Engineer: The target is an LprI family lysozyme inhibitor from Photobacterium kishitanii.

Target sequence: MSKVYLFFLLLICFKSIASNNPCDTENGGVIAGYNCVNNKIIIAEKKLDKSYKEALLRINDESPKLITEFNFAQKEWRKYKDAECDFIGKSATDSPWQGVQIKECQLNMILLRAKYIDSVYFG

Starting minibinder: SLSPDEIRAIRIAEKLKKGEATDEDLDELAELLAILYSKQSGAPTAEQLKAAVKDSDGNYDQEKAKKDFVSGVINYLLSQ

Modelled complex:
Amino acid sequence: MSKVYLFFLLLICFKSIASNNPCDTENGGVIAGYNCVNNKIIIAEKKLDKSYKEALLRINDESPKLITEFNFAQKEWRKYKDAECDFIGKSATDSPWQGVQIKECQLNMILLRAKYIDSVYFG
Amino acid sequence: SLSPDEIRAIRIAEKLKKGEATDEDLDELAELLAILYSKQSGAPTAEQLKAAVKDSDGNYDQEKAKKDFVSGVINYLLSQ
């Protein structure tokens, strides 16, 4: 009974987590934002790695011969991500926020890729 | 062991925390931070670091510089 109330109170505390700017440095500066986005990328890379490994298990169960092609597709997607975000960064060459914008591009693409891999039906 | 650049960056960051950093100290710390972060992809340049903590008149905003540069030194050292 008391553990149920404690669990319910913890859920209420987590309800107000939404933020449109997770690396808000409005009173800070460029290096604080740069470090904040890089930390988010570390977390997102772990999420992508988990999604990717779970997809390999599904492919191995359904169509093991496609493992090589899936690994190749992921390798090419990483090249595409780097090229796209480098292009975005070059569009902001006069901005002090150029490095932050490159990293935000990378973060978004990693999260979208993990979501795509989780949702794609293999079979 | 700390490098000479790391030691100097720490010393200036301590001055900045105390409100004792001059504009010349902030110029030097921005240069040091650019050097320390230079191996990381997309790391800001010294000029980008300076511009981000200056006001429209070109003067350093001391509180913004403190928040950005001091945390920059700390996060660099923690990443080592």

Analyst: All the structures and binding outcomes here are computed, and none is measured.

Engineer: What does Q48E do in the binder's third helix?

Analyst: Computed binding goes down sharply. In the parent, Gln48 lies against the target's Pro96 and hydrogen-bonds to Gln98 and the backbone of Ser95. The variant has no reliable placement on the target. Glutamate is similar in shape, but it adds a negative charge and cannot donate a hydrogen bond, so the site probably needs the neutral amide. Gln48 stays.

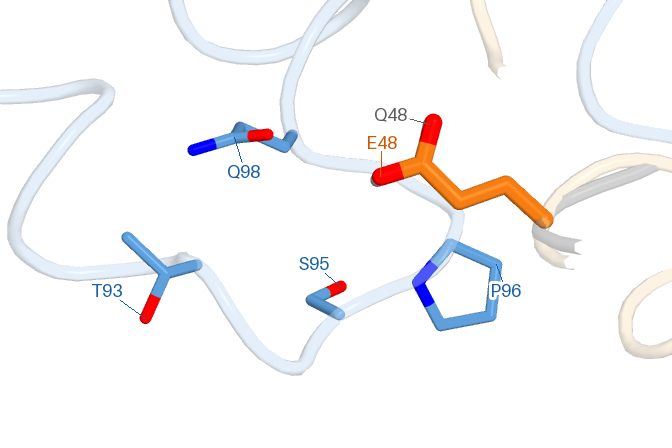
Q48E overlaid on the parent's pose near the target's Ser95, Pro96 and Gln98, with the old side chain gray, the new one orange and target residues blue. These views use one predicted model apiece and draw its polar contacts as dashes; some don't hold up in repeat predictions, and the text doesn't count them.

Engineer: And L33S, in the second helix?

Analyst: It is predicted to bind more weakly. Leu33 rests against the target's Ile31, which serine only grazes. The binder shifts, and its Phe69 comes into contact with Ile31. That apparently does not make up for the lost hydrophobic side chain, so the leucine is kept.

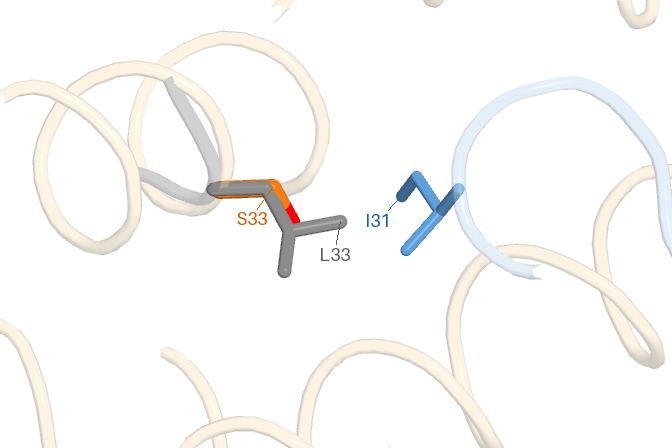
L33S beside the target's Ile31, with the parent overlaid on the new pose.

Engineer: What about Y37F, on the same helix?

Analyst: The modelled interaction gets much weaker. Tyr37 touches the target's Ile31, Tyr34 and Asn35, and hydrogen-bonds to Asn35. With phenylalanine, the complex has no dependable arrangement. Only the hydroxyl has been removed, which suggests that the bond to Asn35 is important for holding the ring in place. The parent keeps tyrosine.

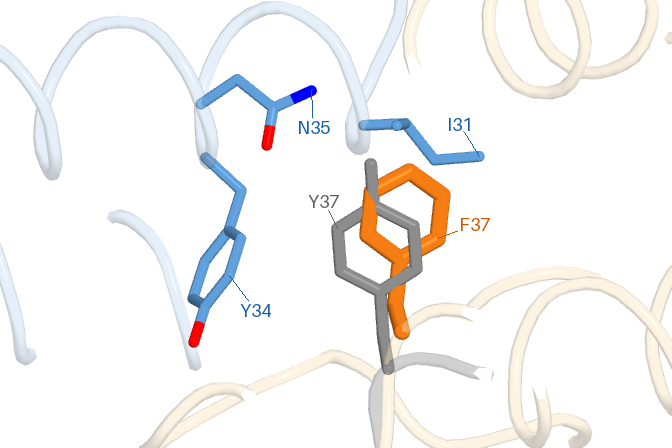
Y37F with the target's Ile31, Tyr34 and Asn35.

Engineer: How does Q40N fare, in the loop after that helix?

Analyst: Computed binding goes down. Both glutamine and asparagine contact the target's Tyr34, but the pose moves and the binder's Asp68 loses touch with the target's Gly28. The side chain is a methylene shorter and may need a less suitable position to reach the same ring. The mutation is dropped.

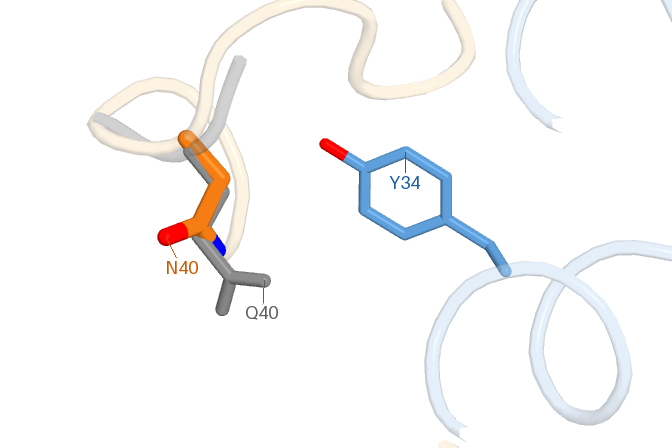
Q40N next to the target's Tyr34, with the parent overlaid on the new pose.

Engineer: What happens with A43Y, further along the loop?

Analyst: That is computed to be unfavorable. Ala43 sits against the target's Tyr34 and forms a backbone hydrogen bond with it. Tyrosine keeps the contact but loses the bond. The binder's Tyr37 also parts from Tyr34, and its Asp68 from the target's Gly28, although its Phe69 gains contact with Ile31. The extra bulk seems to disturb the surrounding fit, and alanine stays.

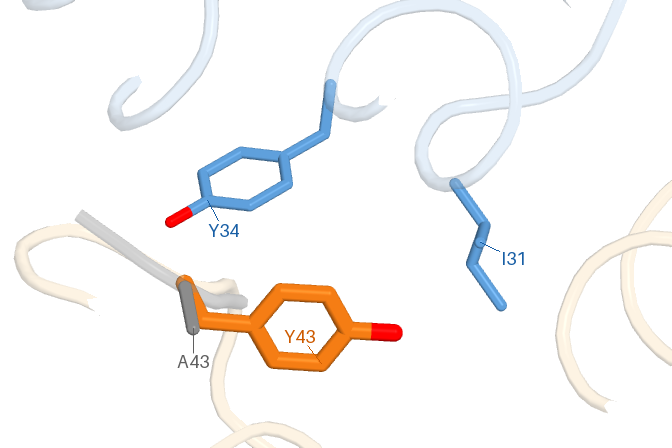
A43Y near the target's Ile31 and Tyr34, with the parent overlaid on the new pose.

Engineer: And A43M at the same position?

Analyst: This variant is also predicted to bind more weakly. Its position on the target is uncertain, so I cannot say what replaces alanine's contacts with Tyr34. Since both a rigid ring and a flexible chain do worse, I infer that there is little spare room here. Ala43 remains.

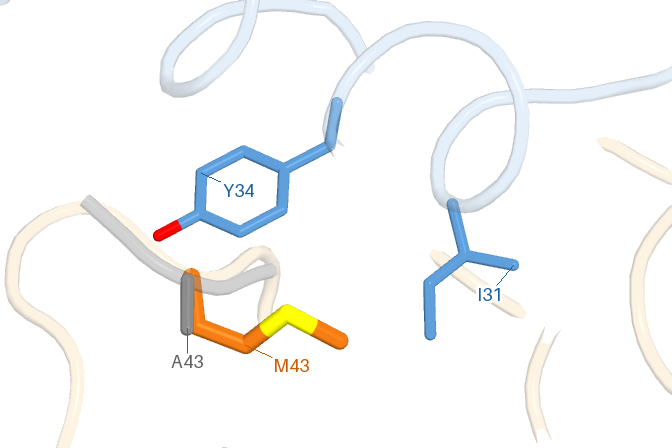
A43M overlaid on the parent's pose, beside the target's Ile31 and Tyr34.

Engineer: What does the neighboring mutation G42I do?

Analyst: Computed binding falls steeply, and the mutation is discarded. Gly42 only brushes the target's Tyr34 and Gly99, yet with isoleucine no trustworthy pose emerges. Those light contacts do not explain so large a drop. Isoleucine branches right next to the backbone, which may hinder the shape this loop needs.

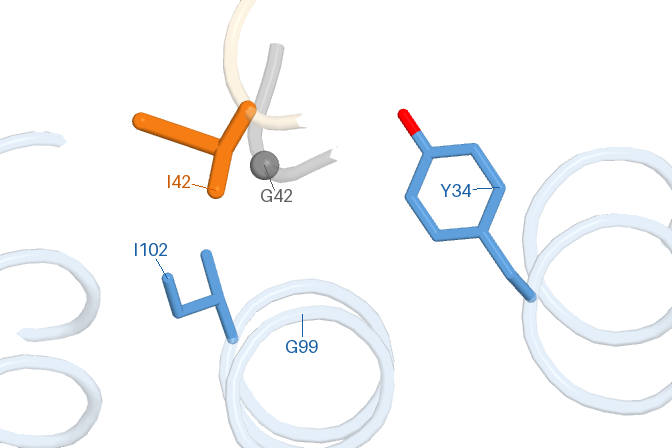
G42I overlaid on the parent's pose, near the target's Tyr34, Gly99 and Ile102.

Engineer: Back in the second helix, what about Y37G?

Analyst: It is computed to be strongly unfavorable, with no well-defined complex. Glycine removes the ring that meets the target's Ile31 and Tyr34 along with the hydroxyl that bonds to Asn35, and it tends to loosen helices. Taken with Y37F, this suggests that the position needs the whole tyrosine, which is retained.

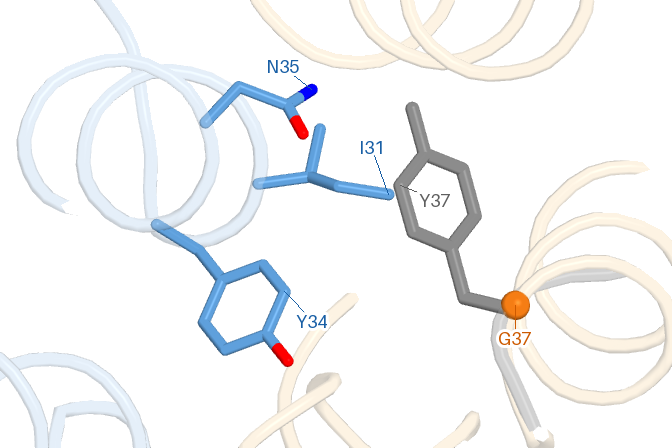
Y37G overlaid on the parent's pose, with the target's Ile31, Tyr34 and Asn35.

Engineer: How does S41L in the loop compare?

Analyst: Computed binding is essentially unchanged. Leucine preserves the backbone hydrogen bond that Ser41 makes with the target's Tyr34, and adds a contact with Ile102. The position evidently has room for a larger side chain, but the added contact brings no net predicted gain. The parent keeps serine.

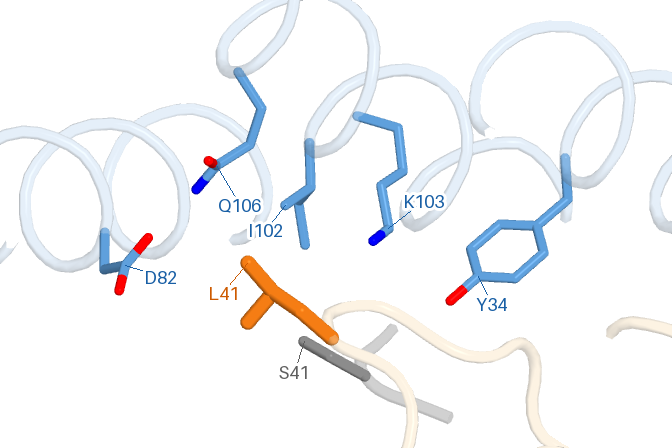
S41L among the target's Tyr34, Ile102, Lys103 and Gln106.

Engineer: And A52S, in the third helix?

Analyst: The modelled interaction gets stronger. Ala52 simply touches the target's Val30. Serine keeps that contact, reaches Gly29 and hydrogen-bonds to the backbone of Val30. The binder's Asp68 also gains a bond to the target's Gly29 backbone while losing contact with Gly28. Val30 lies at the start of a helix, where backbone NH groups lack partners, so a small hydroxyl plausibly suits it. This variant becomes the parent.

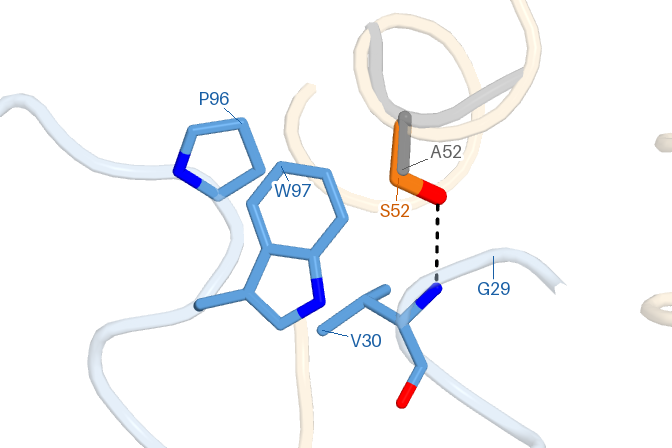
A52S by the target's Gly29, Val30, Pro96 and Trp97, with the previous parent overlaid on the new pose.

Engineer: What does I74A do in the fourth helix?

Analyst: It makes no real difference to computed binding. Ile74 leans against the target's Leu10 and Phe14, whereas alanine has no persistent contact with the target. That hydrophobic contact therefore seems to contribute little. With nothing gained, Ile74 stays.

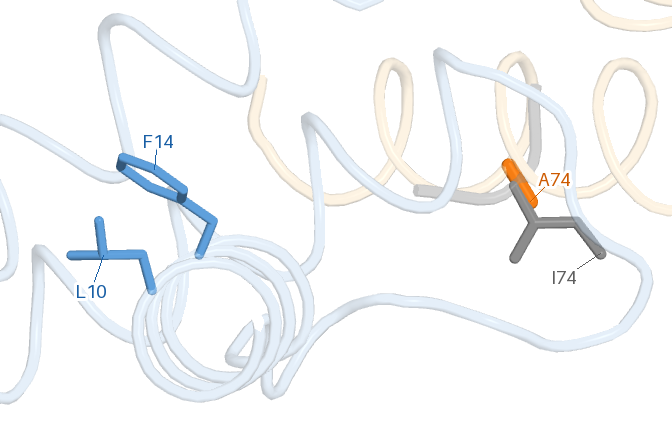
I74A near the target's Leu10 and Phe14.

Engineer: What about S41P in the loop?

Analyst: It is predicted to bind more weakly. In the current parent, Ser41 has backbone hydrogen bonds with the target's Tyr34 and Lys103, and its side chain also bonds to Lys103. Proline keeps only the bond to Tyr34, and the binder's Ala43 loses its own backbone bond to that residue. Since leucine was tolerated here, proline's constraint on the backbone is a likelier cause than the missing hydroxyl. Serine is kept.

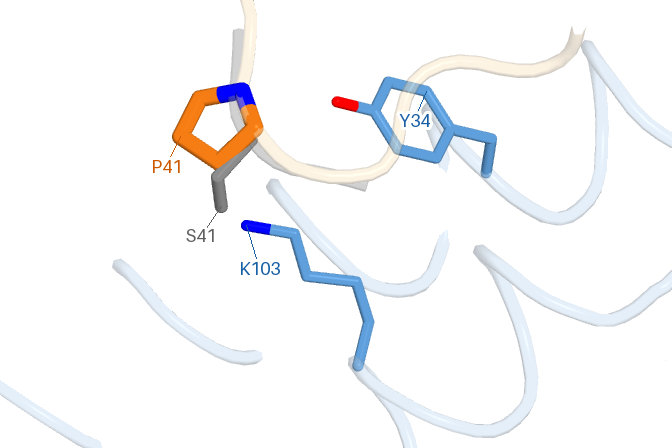
S41P with the target's Tyr34 and Lys103.

Engineer: How does D68L fare, in the fourth helix?

Analyst: Computed binding drops a long way, and the variant has no reliable bound position. Asp68 touches the target's Gly29 and Ile31 and hydrogen-bonds to the backbone from Gly29 through Ala32. A carboxylate is well suited to capping the start of a helix, where it can accept bonds from exposed NH groups. Leucine is similar in size but accepts none, which probably explains the loss. Aspartate stays.

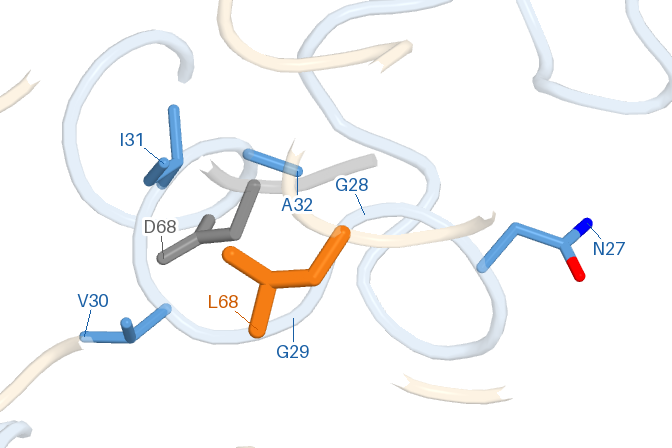
D68L beside the target's stretch from Asn27 to Ala32.

Engineer: And V70I, on the same helix?

Analyst: Computed binding goes up. Neither valine nor isoleucine makes a lasting contact with the target, so the contacts do not account for it. The extra methyl group might improve packing within the binder, but that is a guess. The mutation joins A52S in the parent.

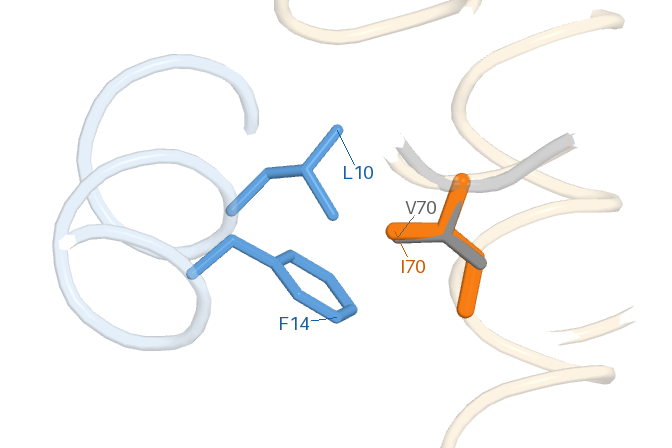
V70I with the target's Leu10 and Phe14, and the previous parent overlaid on the new pose.

Engineer: What happens with L77F, near the end of that helix?

Analyst: The modelled interaction stays about the same. Neither leucine nor phenylalanine engages the target consistently, so the larger ring appears to have nothing to add at the interface. It is not carried forward.

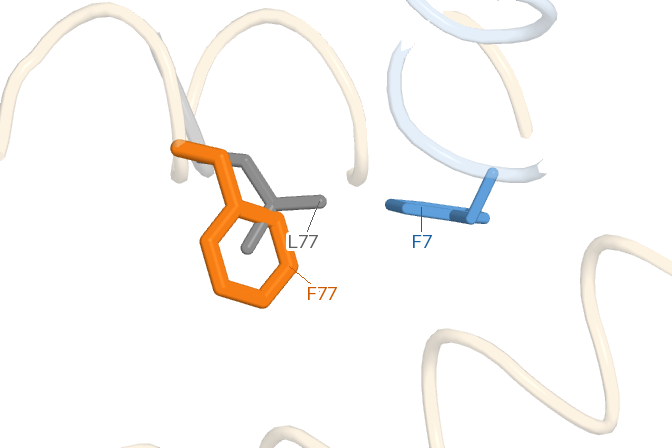
L77F with the target's Phe7.

Engineer: What does G42L do in the loop?

Analyst: This variant is predicted to bind more tightly and becomes the parent. Where glycine only skims the target's Tyr34 and Gly99, leucine settles against Ile102 and Lys103. The binder's Ser52 also gains contact with the target's Trp97. The backbone hydrogen bonds from binder Ser41 to target Lys103 and from binder Ala43 to target Tyr34 are lost, but the new packing appears to outweigh that. Leucine branches one carbon farther out than isoleucine, which may let it reach this surface without straining the loop. G42I was made in an earlier parent, though, so the comparison is imperfect.

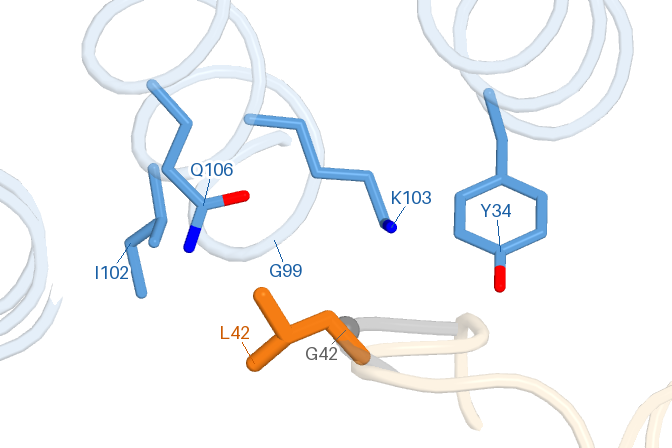
G42L among the target's Tyr34, Gly99, Ile102, Lys103 and Gln106.

Engineer: And G72S, in the fourth helix?

Analyst: The modelled interaction gets far weaker. Gly72 makes only glancing contact with the target's Ile31 and Asn35. Serine presses against Ile31, and the pose shifts. The binder gains a contact from Leu33 to the target's Ile31 and hydrogen bonds from Gln40 to Tyr34 and Ser41 to Lys103. However, its Tyr37 loses packing against the target's Asn35, Leu49 against Val30, and Ala51 against Pro96. Even a small side chain seems enough to push the binder out of place, so glycine stays.

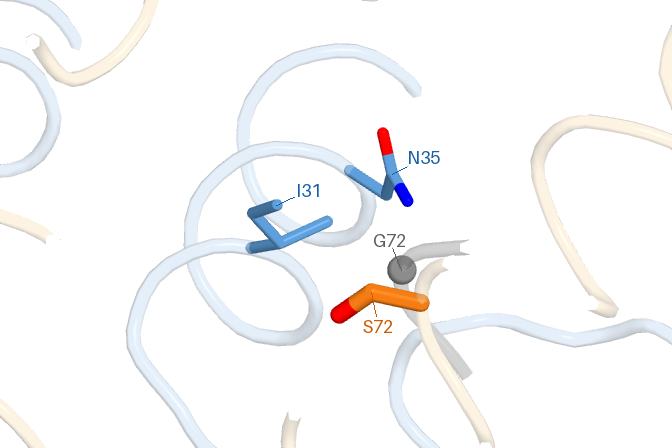
G72S beside the target's Ile31 and Asn35.

Engineer: Which design is best overall?

Analyst: The one carrying G42L/A52S/V70I. It is predicted to bind much more tightly than the starting design, and its modelled interface is well defined.

Final sequence: SLSPDEIRAIRIAEKLKKGEATDEDLDELAELLAILYSKQSLAPTAEQLKASVKDSDGNYDQEKAKKDFISGVINYLLSQ

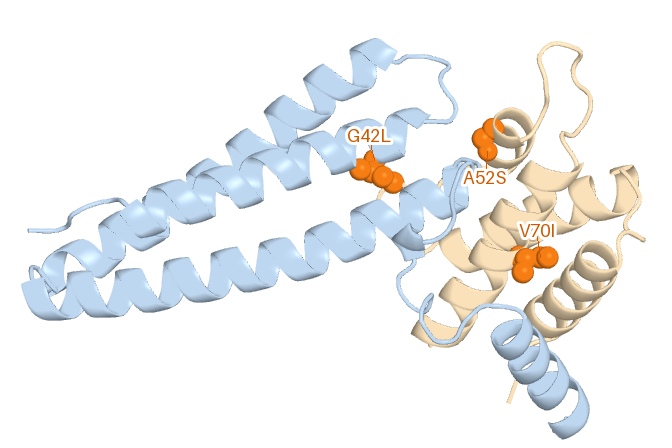
The final complex, with the target pale blue, the binder pale orange and the side chains changed by G42L/A52S/V70I as orange spheres.

Engineer: So what does this target want from a binder?

Analyst: The predictions favor polar groups matched to the start of the target's helix at Val30. That means aspartate at binder position 68 for the backbone from Gly29 to Ala32, and serine at 52 for the backbone of Val30. They also favor tyrosine at 37, covering the target's Ile31 and Tyr34 while bonding to Asn35, and neutral glutamine at 48 for the target's Ser95 and Pro96.

Around those anchors, they favor leucine at binder position 33 near the target's Ile31, glutamine at 40 against Tyr34, and leucine at 42 against Ile102 and Lys103. Small residues do best where space seems tight, with alanine at 43 and glycine at 72. Isoleucine at 70 is preferred for reasons the contacts leave open, while the changes at 74 and 77 matter little.

The predictions argue against stripping the hydrogen-bonding groups from binder positions 37 and 68, placing a negative charge at 48, or shortening the side chains at 33 and 40. They also disfavor proline at 41, isoleucine at 42, and added bulk at 43 or 72.